# Designing a nanobody against 1,4-alpha-glucan branching enzyme

A surface of β-strands and loops that mixes charged and hydrophobic side chains poses a chemical problem: a binder must cover the nonpolar patches while compensating polar groups for the water they lose. The site on 1,4-alpha-glucan branching enzyme addressed here was such a surface. All structures were modeled, and every binding outcome is a prediction from an interface score, not a measurement.

Target sequence: MSSSDTTNDHGTIQKWAEARDGRPSVVRTGGKGGVLRIDFGEKEADFEEVSWEEFFKIFEENKLSFLYQDKTKDGKTSRFNKFVERE

Starting nanobody: DVQLVESGGGLVQPGGSLRLSCAASGFTFSDVDLGWFRQAPGKEREFIGAINLLGDITWYAYSEKGRFTISRDNSKNTLYLQMNSLRPEDTAVYYCAAAGKDTFLRRFIDYWGQGTLVTVSS

Predicted complex (target, then binder):
């Protein structure tokens, strides 16, 4: 049985990401703000690392929520995450 | 060519159940997250829920809490939406969607199906 949680809390998001060696990033889409990503060390040419301050500014401006999983079904640390529309 | 084809829509009475299917082709099905949206007449297309590429994590819009279940069968390249306790306000065109790099934000969906109509009426 796998479980996931959703949060808007910046501290929770930052701790979750940093515990997994994740860094705050954005992919610019030609619009303001771009698409948020957590970069786990597989940097691609279109990922731009930003500060957590800028990351959360974009997060709030786009009214996002963070969907994440702590552990996989097998009990290993999970990197599953999605940014979803805040309801 | 990528295709997502929904089926299983139709007329159903309030309180009833319906199972929608989405058959996929033209891409590696197991490489993408999949999800369902719907659009009622005169309204914006709204998110219902999604399932990750492994099929072990699902997430849903709050308004659909407990009534809808998403599943996928990677051996059949098919996504499912089981809808229970249907209400007239569930009347809409239902779309499947695929996103390999996205978070199921409407503007970043890579592929959309053509839609299947569900009408909930006495």
């Amino acid at each position: 049985m796998s479980s996931s949680d959703t949060t808007n809390d910046h501290g929770t998001i930052q701790k979750w990401a940093e515990a997994r060696d994740g860094r705050p990033s954005v992919v610019r889409t030609g619009g303001k703000g771009g698409v948020l990503r957590i970069d786990f060390g597989e940097k691609e040419a279109d990922f731009e690392e930003v500060s957590w301050e800028e990351f959360f500014k974009i997060f709030e401006e786009n009214k996002l929520s963070f969907l994440y999983q702590d552990k996989t079904k097998d009990g290993k640390t999970s990197r599953f995450n999605k940014f979803v529309e805040r309801e | 060519d990528v295709q997502l084809v929904e089926s299983g829509g139709g007329l159903v009475q309030p309180g009833g159940s319906l199972r929608l299917s989405c058959a996929a082709s033209g891409f590696t099905f197991s490489d993408v997250d999949l999800g369902w949206f719907r659009q009622a007449p005169g309204k914006e297309r709204e998110f219902i829920g999604a399932i990750n590429l492994l099929g072990d994590i699902t997430w849903y819009a709050y308004s659909e809490k407990g009534r809808f279940t998403i599943s996928r069968d990677n051996s059949k390249n098919t996504l499912y939406l089981q809808m229970n306790s249907l209400r007239p306000e569930d009347t809409a065109v239902y779309y499947c969607a695929a996103a390999g790099k996205d978070t199921f934000l409407r503007r970043f969906i890579d592929y959309w199906g053509q839609g299947t109509l569900v009408t909930v009426s006495s």

Numbering runs sequentially along each chain and follows no antibody scheme. Target residues are labeled as such; all others belong to the nanobody.

At the start, Asp33 in CDR1 formed a salt bridge with target Lys82, while Asn52, Ile57 and Trp59 in CDR2 gathered around target Phe80. CDR3 lay across target Val35, Arg37 and the strand from Phe83 to Glu85.

## CDR3 and its neighbors along the target strands

The first variant combined N52Y in CDR2 with L105A in CDR3, and predicted binding was improved. Tyr52 kept the asparagine's contact with target Phe80 and also reached target Lys82. Ala105 stayed against target Glu85 but gave up the leucine's contacts with target Leu64 and Val84. Nearby, Asp102 gained a backbone-to-backbone hydrogen bond with target Phe83, while Thr103 lost its bond to that residue. Either change could have been responsible, and both entered the current lead.

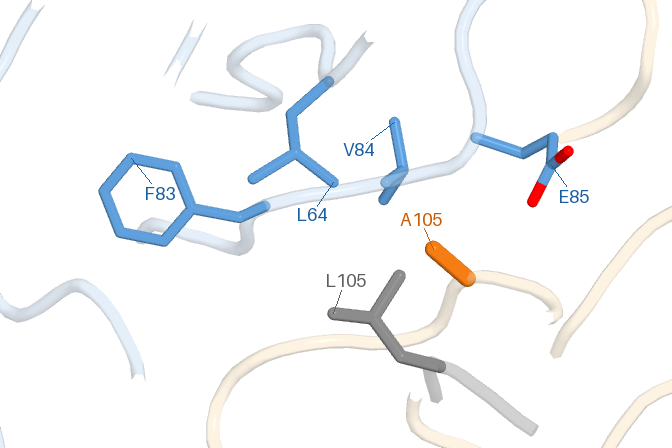
L105A beside target Leu64, Val84 and Glu85, with the old side chain gray, the new one orange and target residues blue. The close-ups each come from a single predicted structure, whose polar contacts are dashed; only those that persist from model to model count as bonds in the text.

D102N, in CDR3, was far superior by the score and was carried forward. The aspartate had formed a salt bridge with target Arg37. Asparagine surrendered that pairing but still lay against the arginine and kept the backbone bond to target Phe83, adding hydrogen bonds to target Asn81 and Lys82. An amide can donate hydrogen bonds as well as accept them, which probably let it satisfy the backbone of target Asn81 as a carboxylate could not.

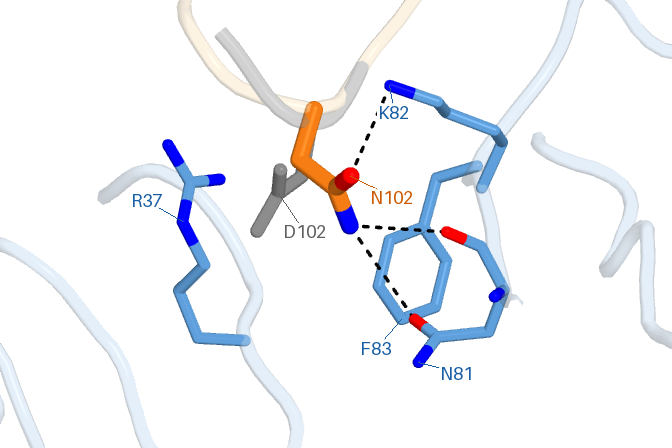
D102N among target Arg37, Asn81, Lys82 and Phe83.

Pairing D33R in CDR1 with K101Y in CDR3 greatly reduced predicted binding. Asp33 had paired with target Lys82, and Lys101 had touched target Val35 while making a backbone hydrogen bond with target Arg37. The variant could not be placed reliably, so its contacts were unknown. Repulsion between Arg33 and target Lys82 was a plausible cause, though the tyrosine may have contributed.

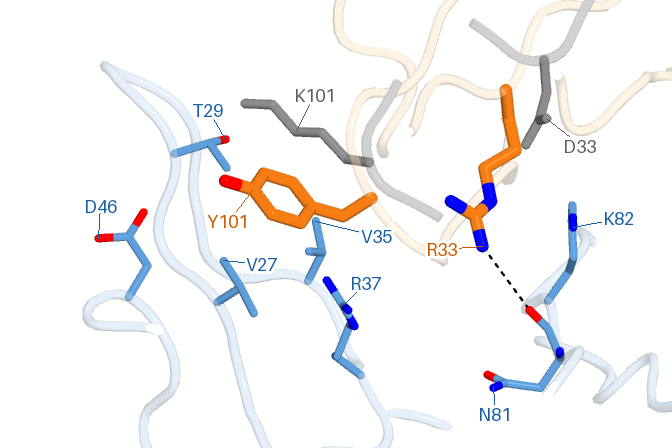
K101Y and D33R, with target residues including Val35, Arg37 and Lys82.

F104Q, alone in CDR3, was computed to be strongly unfavorable. Phe104 had bonded through its backbone to the backbones of target Phe83 and Glu85, and no dependable pose emerged with glutamine. Since glutamine offers the same backbone groups, the ring may have been needed to hold the loop in shape.

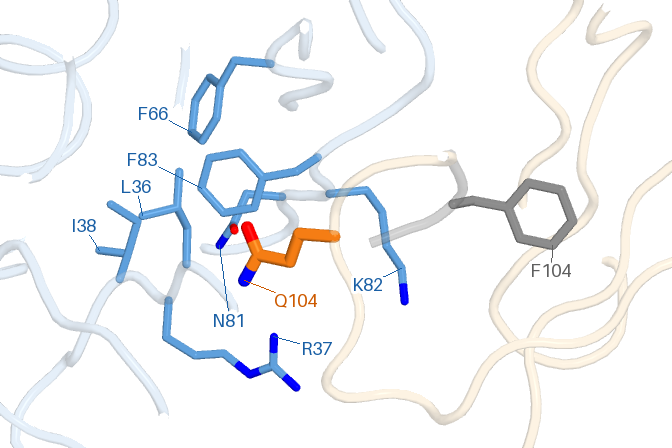
F104Q laid onto the earlier design's pose, near target Leu36, Ile38, Phe66 and Phe83.

A variant with the CDR3 changes N102E and R106K was far inferior by the score. Glu102 restored the salt bridge to target Arg37 but lost the hydrogen bonds to target Asn81, Lys82 and Phe83. Lys106 preserved the arginine's backbone hydrogen bond with target Glu85. This pointed to position 102, where a charge pair seemed a poor substitute for close bonding to the strand.

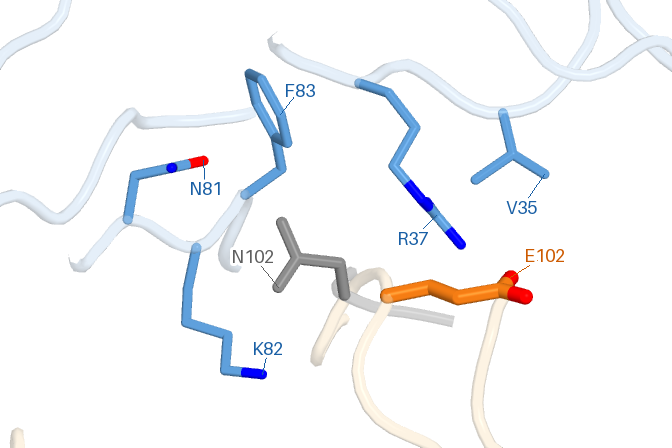
N102E with target Val35, Arg37, Asn81, Lys82 and Phe83.

## CDR1, CDR2 and the surface around target Phe80 and Lys82

With T58L in CDR2, predicted binding was sharply reduced. Neither side chain made lasting contact with the target. Elsewhere, Tyr52 picked up target Leu67 and Trp59 picked up target Thr6, while Phe108 left target Lys32. The contacts did not explain so large a loss, although the bigger residue may have disturbed the loop.

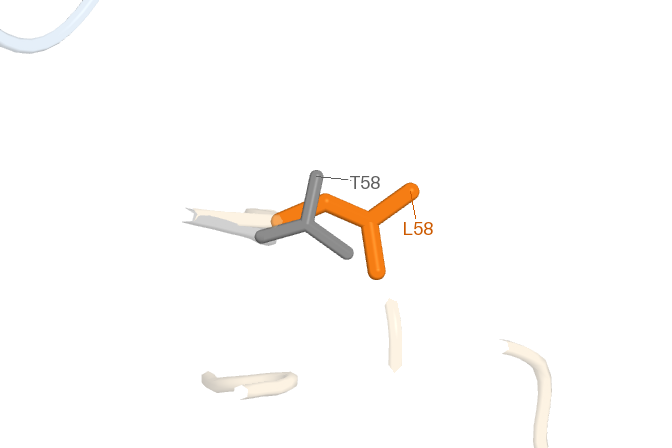
T58L, with no target residue near enough to draw.

D33E in CDR1 and R106G in CDR3 were together computed to be highly unfavorable, and the nanobody adopted a different pose. Glu33 kept the salt bridge to target Lys82 without the aspartate's close packing. Gly106 lost the backbone hydrogen bond with target Glu85 and only grazed target Arg37. Either a longer acid or a more flexible CDR3 could have upset the fit.

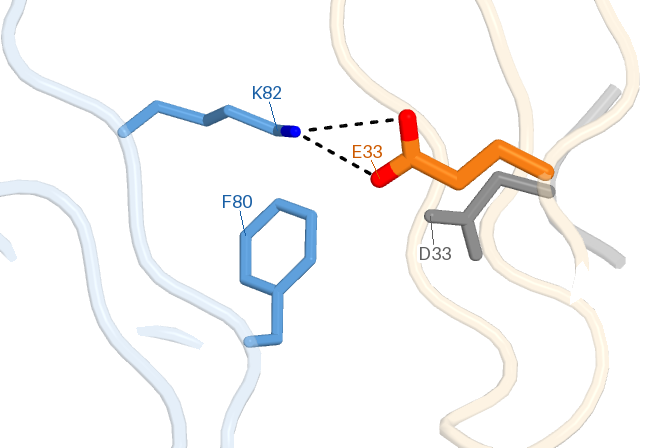
D33E near target Phe80 and Lys82, with the old binder laid onto the new pose.

The CDR2 pair I57W and W59V proved far inferior by the score. Ile57 had rested on target Phe80, and Trp59 had covered target Leu67 and Val84. No trustworthy pose was found for the variant. Valine was probably too short to cover that hydrophobic patch, and tryptophan at 57 may have crowded its surroundings.

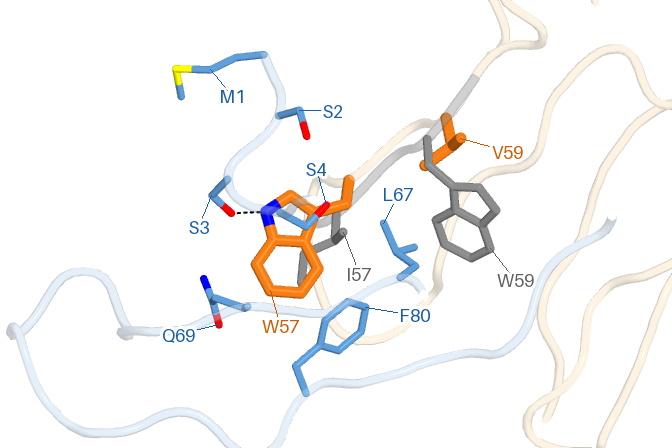
I57W and W59V, with the target's N-terminal residues, Leu67, Gln69 and Phe80.

Predicted binding was reduced by I57Y in CDR2 together with T103V in CDR3. Tyr57 retained target Phe80, reached target Leu67 and hydrogen-bonded to target Ser4. Val103 kept the threonine's contact with target Phe83 and added target Val35. These gains left the result unexplained, a reminder that extra contacts need not mean a better fit.

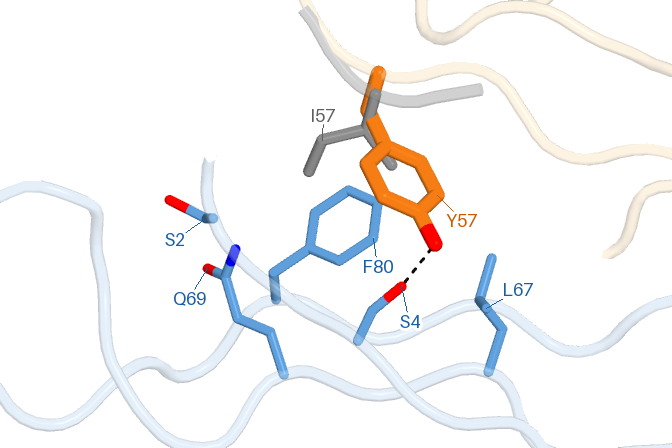
I57Y beside target Ser4, Leu67, Gln69 and Phe80.

Y52G in CDR2 plus K101L in CDR3 was computed to be unfavorable. Glycine removed the ring that had lain against target Phe80 and Lys82, whereas Leu101 reproduced the lysine's contacts with target Val35 and Arg37. Phe108 also lost touch with target Lys32. The missing tyrosine was the likelier cause, though it was not tested alone.

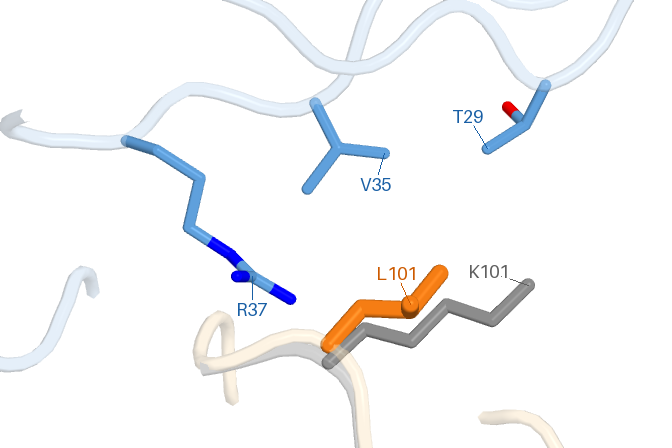
K101L next to target Thr29, Val35 and Arg37.

## The rim and center of the interface

Combining T58A in CDR2 with G100F in CDR3 improved predicted binding, and this variant became the current lead. Ala58, like the threonine, had no persistent target contact. Neither had Gly100, and Phe100 merely brushed target Arg37. The benefit may have been indirect, perhaps a stiffer CDR3 once glycine was replaced, but the two changes could not be separated.

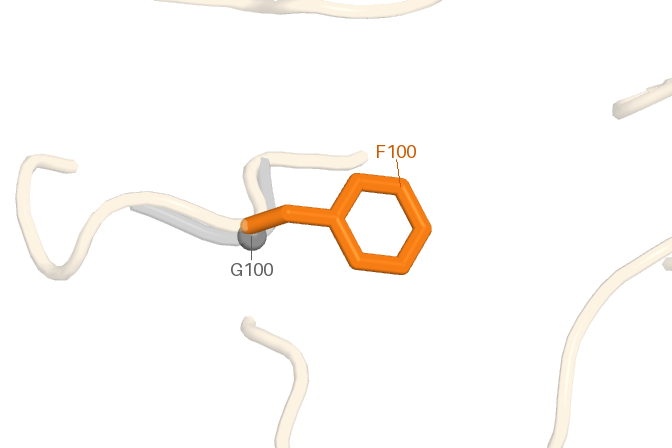
G100F, with no target residue within drawing range.

T103F and R107E, both in CDR3, gave a variant far inferior by the score. Thr103 had sat against target Phe83, while Arg107 had only skimmed target Lys32 and Asn62. The new complex could not be modeled with confidence. A bulky ring beside the strand might have obstructed backbone pairing, or the charge reversal might have unsettled the loop.

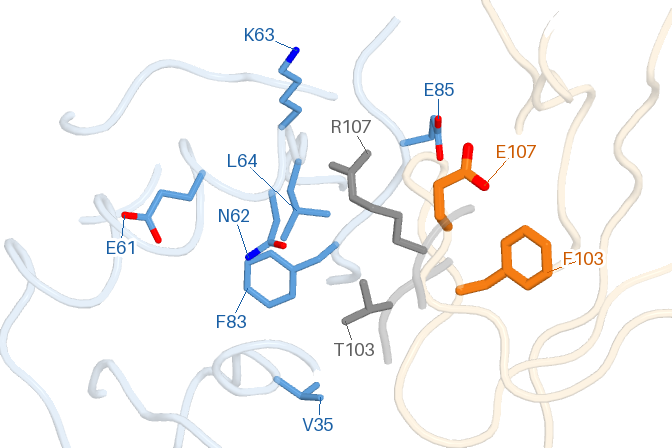
T103F and R107E laid onto the earlier design's pose, near target Val35, Asn62, Phe83 and Glu85.

The single change N102Y greatly reduced predicted binding. Tyrosine still lay against target Arg37 and kept the backbone bond to target Phe83, but the hydrogen bonds to target Asn81 and Lys82 disappeared, as did the contact of Lys101 with target Val35. Taken with the aspartate and glutamate results, this suggested that the site suited a small, neutral amide.

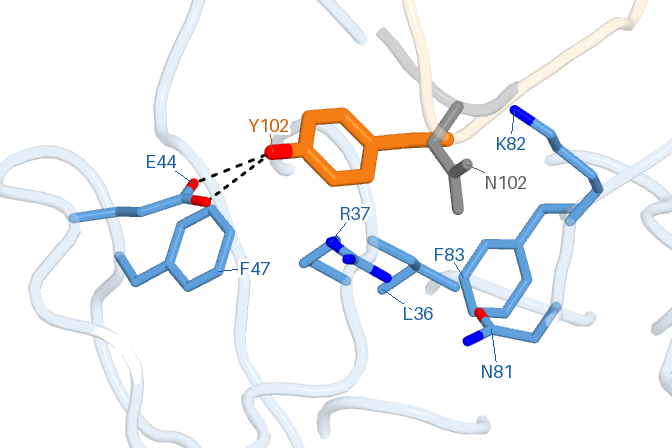
N102Y among target Arg37, Asn81, Lys82 and Phe83.

In CDR2, I57H was inferior by the score. Histidine touched target Phe80 as isoleucine had, although Asp33 no longer packed against target Lys82. An aliphatic side chain may have fitted here better than a ring, which would agree with the earlier tryptophan and tyrosine variants.

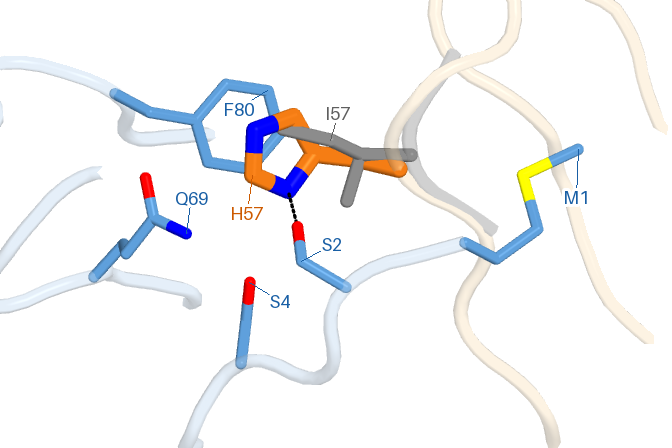
I57H beside target Ser4, Gln69 and Phe80.

## The CDR3 flanks and their partner loops

F108I, late in CDR3, was computed to be strongly unfavorable. Phe108 had spanned target Lys32, Val35 and Asn62, whereas isoleucine made only glancing contact with target Val35. Hydrophobicity alone seemed insufficient, and the reach and flat face of the ring probably mattered.

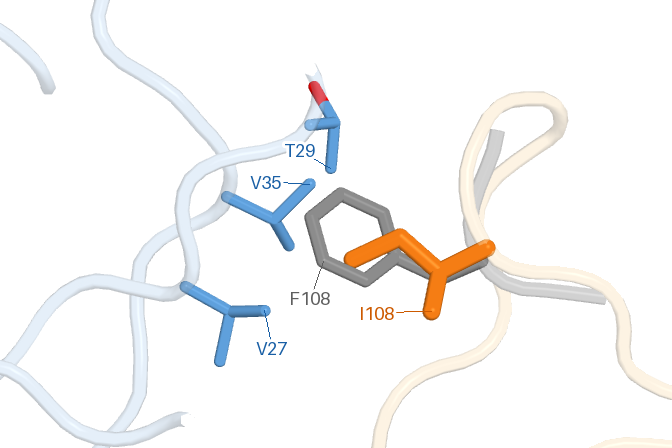
F108I near target Val27, Thr29 and Val35, with the old binder laid onto the new pose.

When D33E in CDR1 was joined by F100Y in CDR3, predicted binding was heavily reduced. Glu33 retained both the packing and the salt bridge with target Lys82, and Tyr100 lost only a faint touch on target Arg37. Such small differences did not account for the outcome. Both variants containing Glu33 fared badly, but each carried a second change.

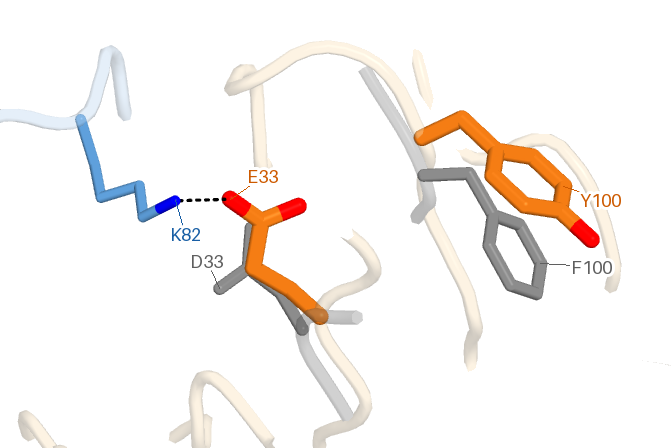
D33E and F100Y, shown with target Lys82.

The variant carrying W59F in CDR2 and F108H in CDR3 was far inferior by the score, and its pose shifted. Phe59 kept target Leu67 and gained target Thr6 but lost target Lys82 and Val84. His108 held none of the phenylalanine's contacts. Hydrogen bonds from Asn102 to target Lys82 and from Phe104 to target Glu85 also vanished, suggesting that one or both original aromatics had helped keep CDR3 aligned.

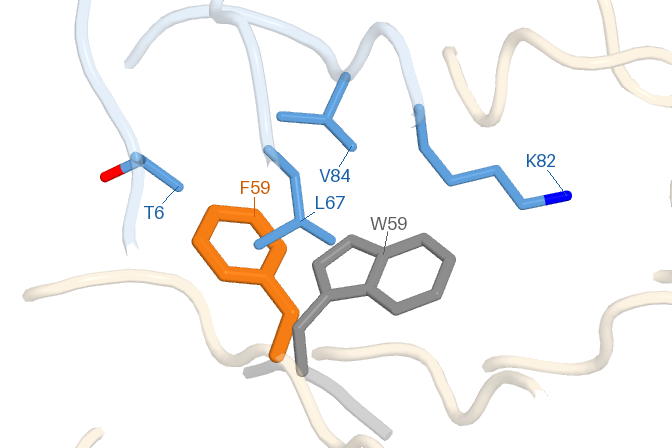
W59F with target Thr6, Leu67, Lys82 and Val84.

K101D with F108E, both in CDR3, was computed to be very unfavorable. Both original side chains had rested on target Val35, and no reliable pose remained after their replacement. Despite the nearby positive charges of target Lys32 and Arg37, carboxylates were probably ill suited to covering this nonpolar spot.

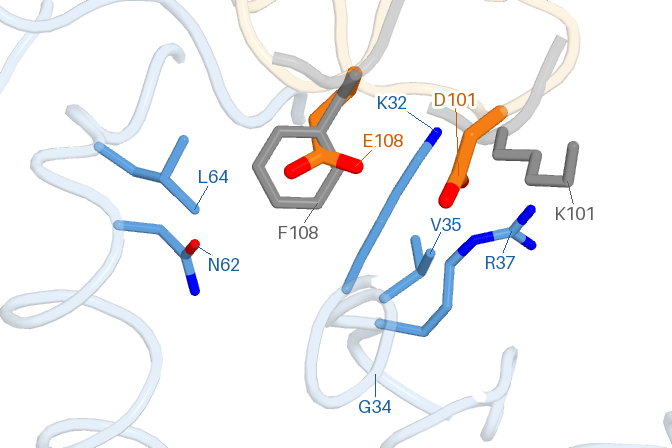
F108E and K101D laid onto the earlier design's pose, near target Lys32, Val35, Arg37 and Asn62.

At the same positions, K101W and F108S sharply reduced predicted binding. Trp101 kept target Val35 and extended to target Val27, but Ser108 scarcely reached target Lys32 and lost target Val35 and Asn62. Added bulk at 101 apparently could not replace the ring at 108.

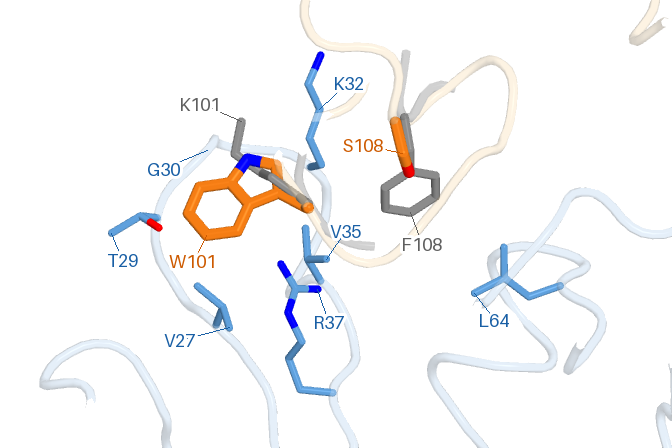
K101W and F108S beside target Val27, Lys32, Val35 and Arg37.

## The interface as a whole

The best design was the lead established by T58A and G100F, which also carried N52Y, D102N and L105A. It was far superior to the starting nanobody by the score, and its interface was modeled with confidence.

Final nanobody: DVQLVESGGGLVQPGGSLRLSCAASGFTFSDVDLGWFRQAPGKEREFIGAIYLLGDIAWYAYSEKGRFTISRDNSKNTLYLQMNSLRPEDTAVYYCAAAFKNTFARRFIDYWGQGTLVTVSS

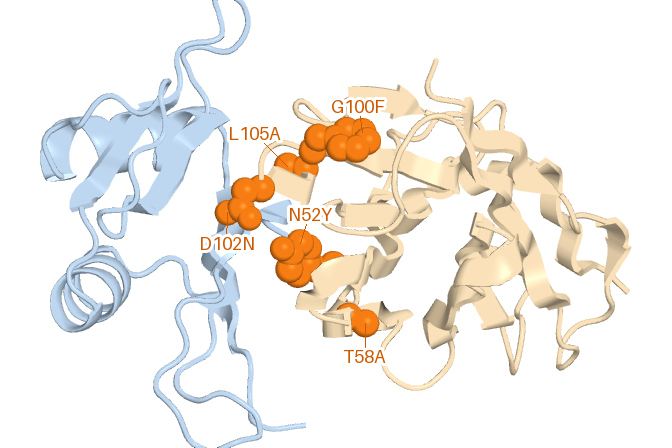
The final complex, with the target pale blue, the binder pale orange and side chains that differ from the start as orange spheres.

The predictions favored a CDR3 that paired its backbone with target Phe83 and Glu85 through positions 102 and 104. The clearest gain came from asparagine at 102, whose small amide bonded to target Asn81 and Lys82. Single changes also supported phenylalanine at 104 and at 108, the latter covering target Lys32, Val35 and Asn62.

In the other loops, the favored design placed an aliphatic Ile57 on target Phe80 and a small residue at 58. It also had a short acid at 33 facing target Lys82, tyrosine at 52 over target Phe80 and Lys82, and tryptophan at 59 across target Leu67 and Val84, although the evidence for these came only from paired changes.

The predictions argued against an acid or a bulky ring at 102, leucine at 58, and removing the phenyl ring at 104 or 108. Less directly, they discouraged a positive charge at 33 and smaller residues at 52 or 59. Overall, they favored closely matched hydrogen bonds along the target strand, flanked by aromatic packing, over an extra salt bridge to target Arg37.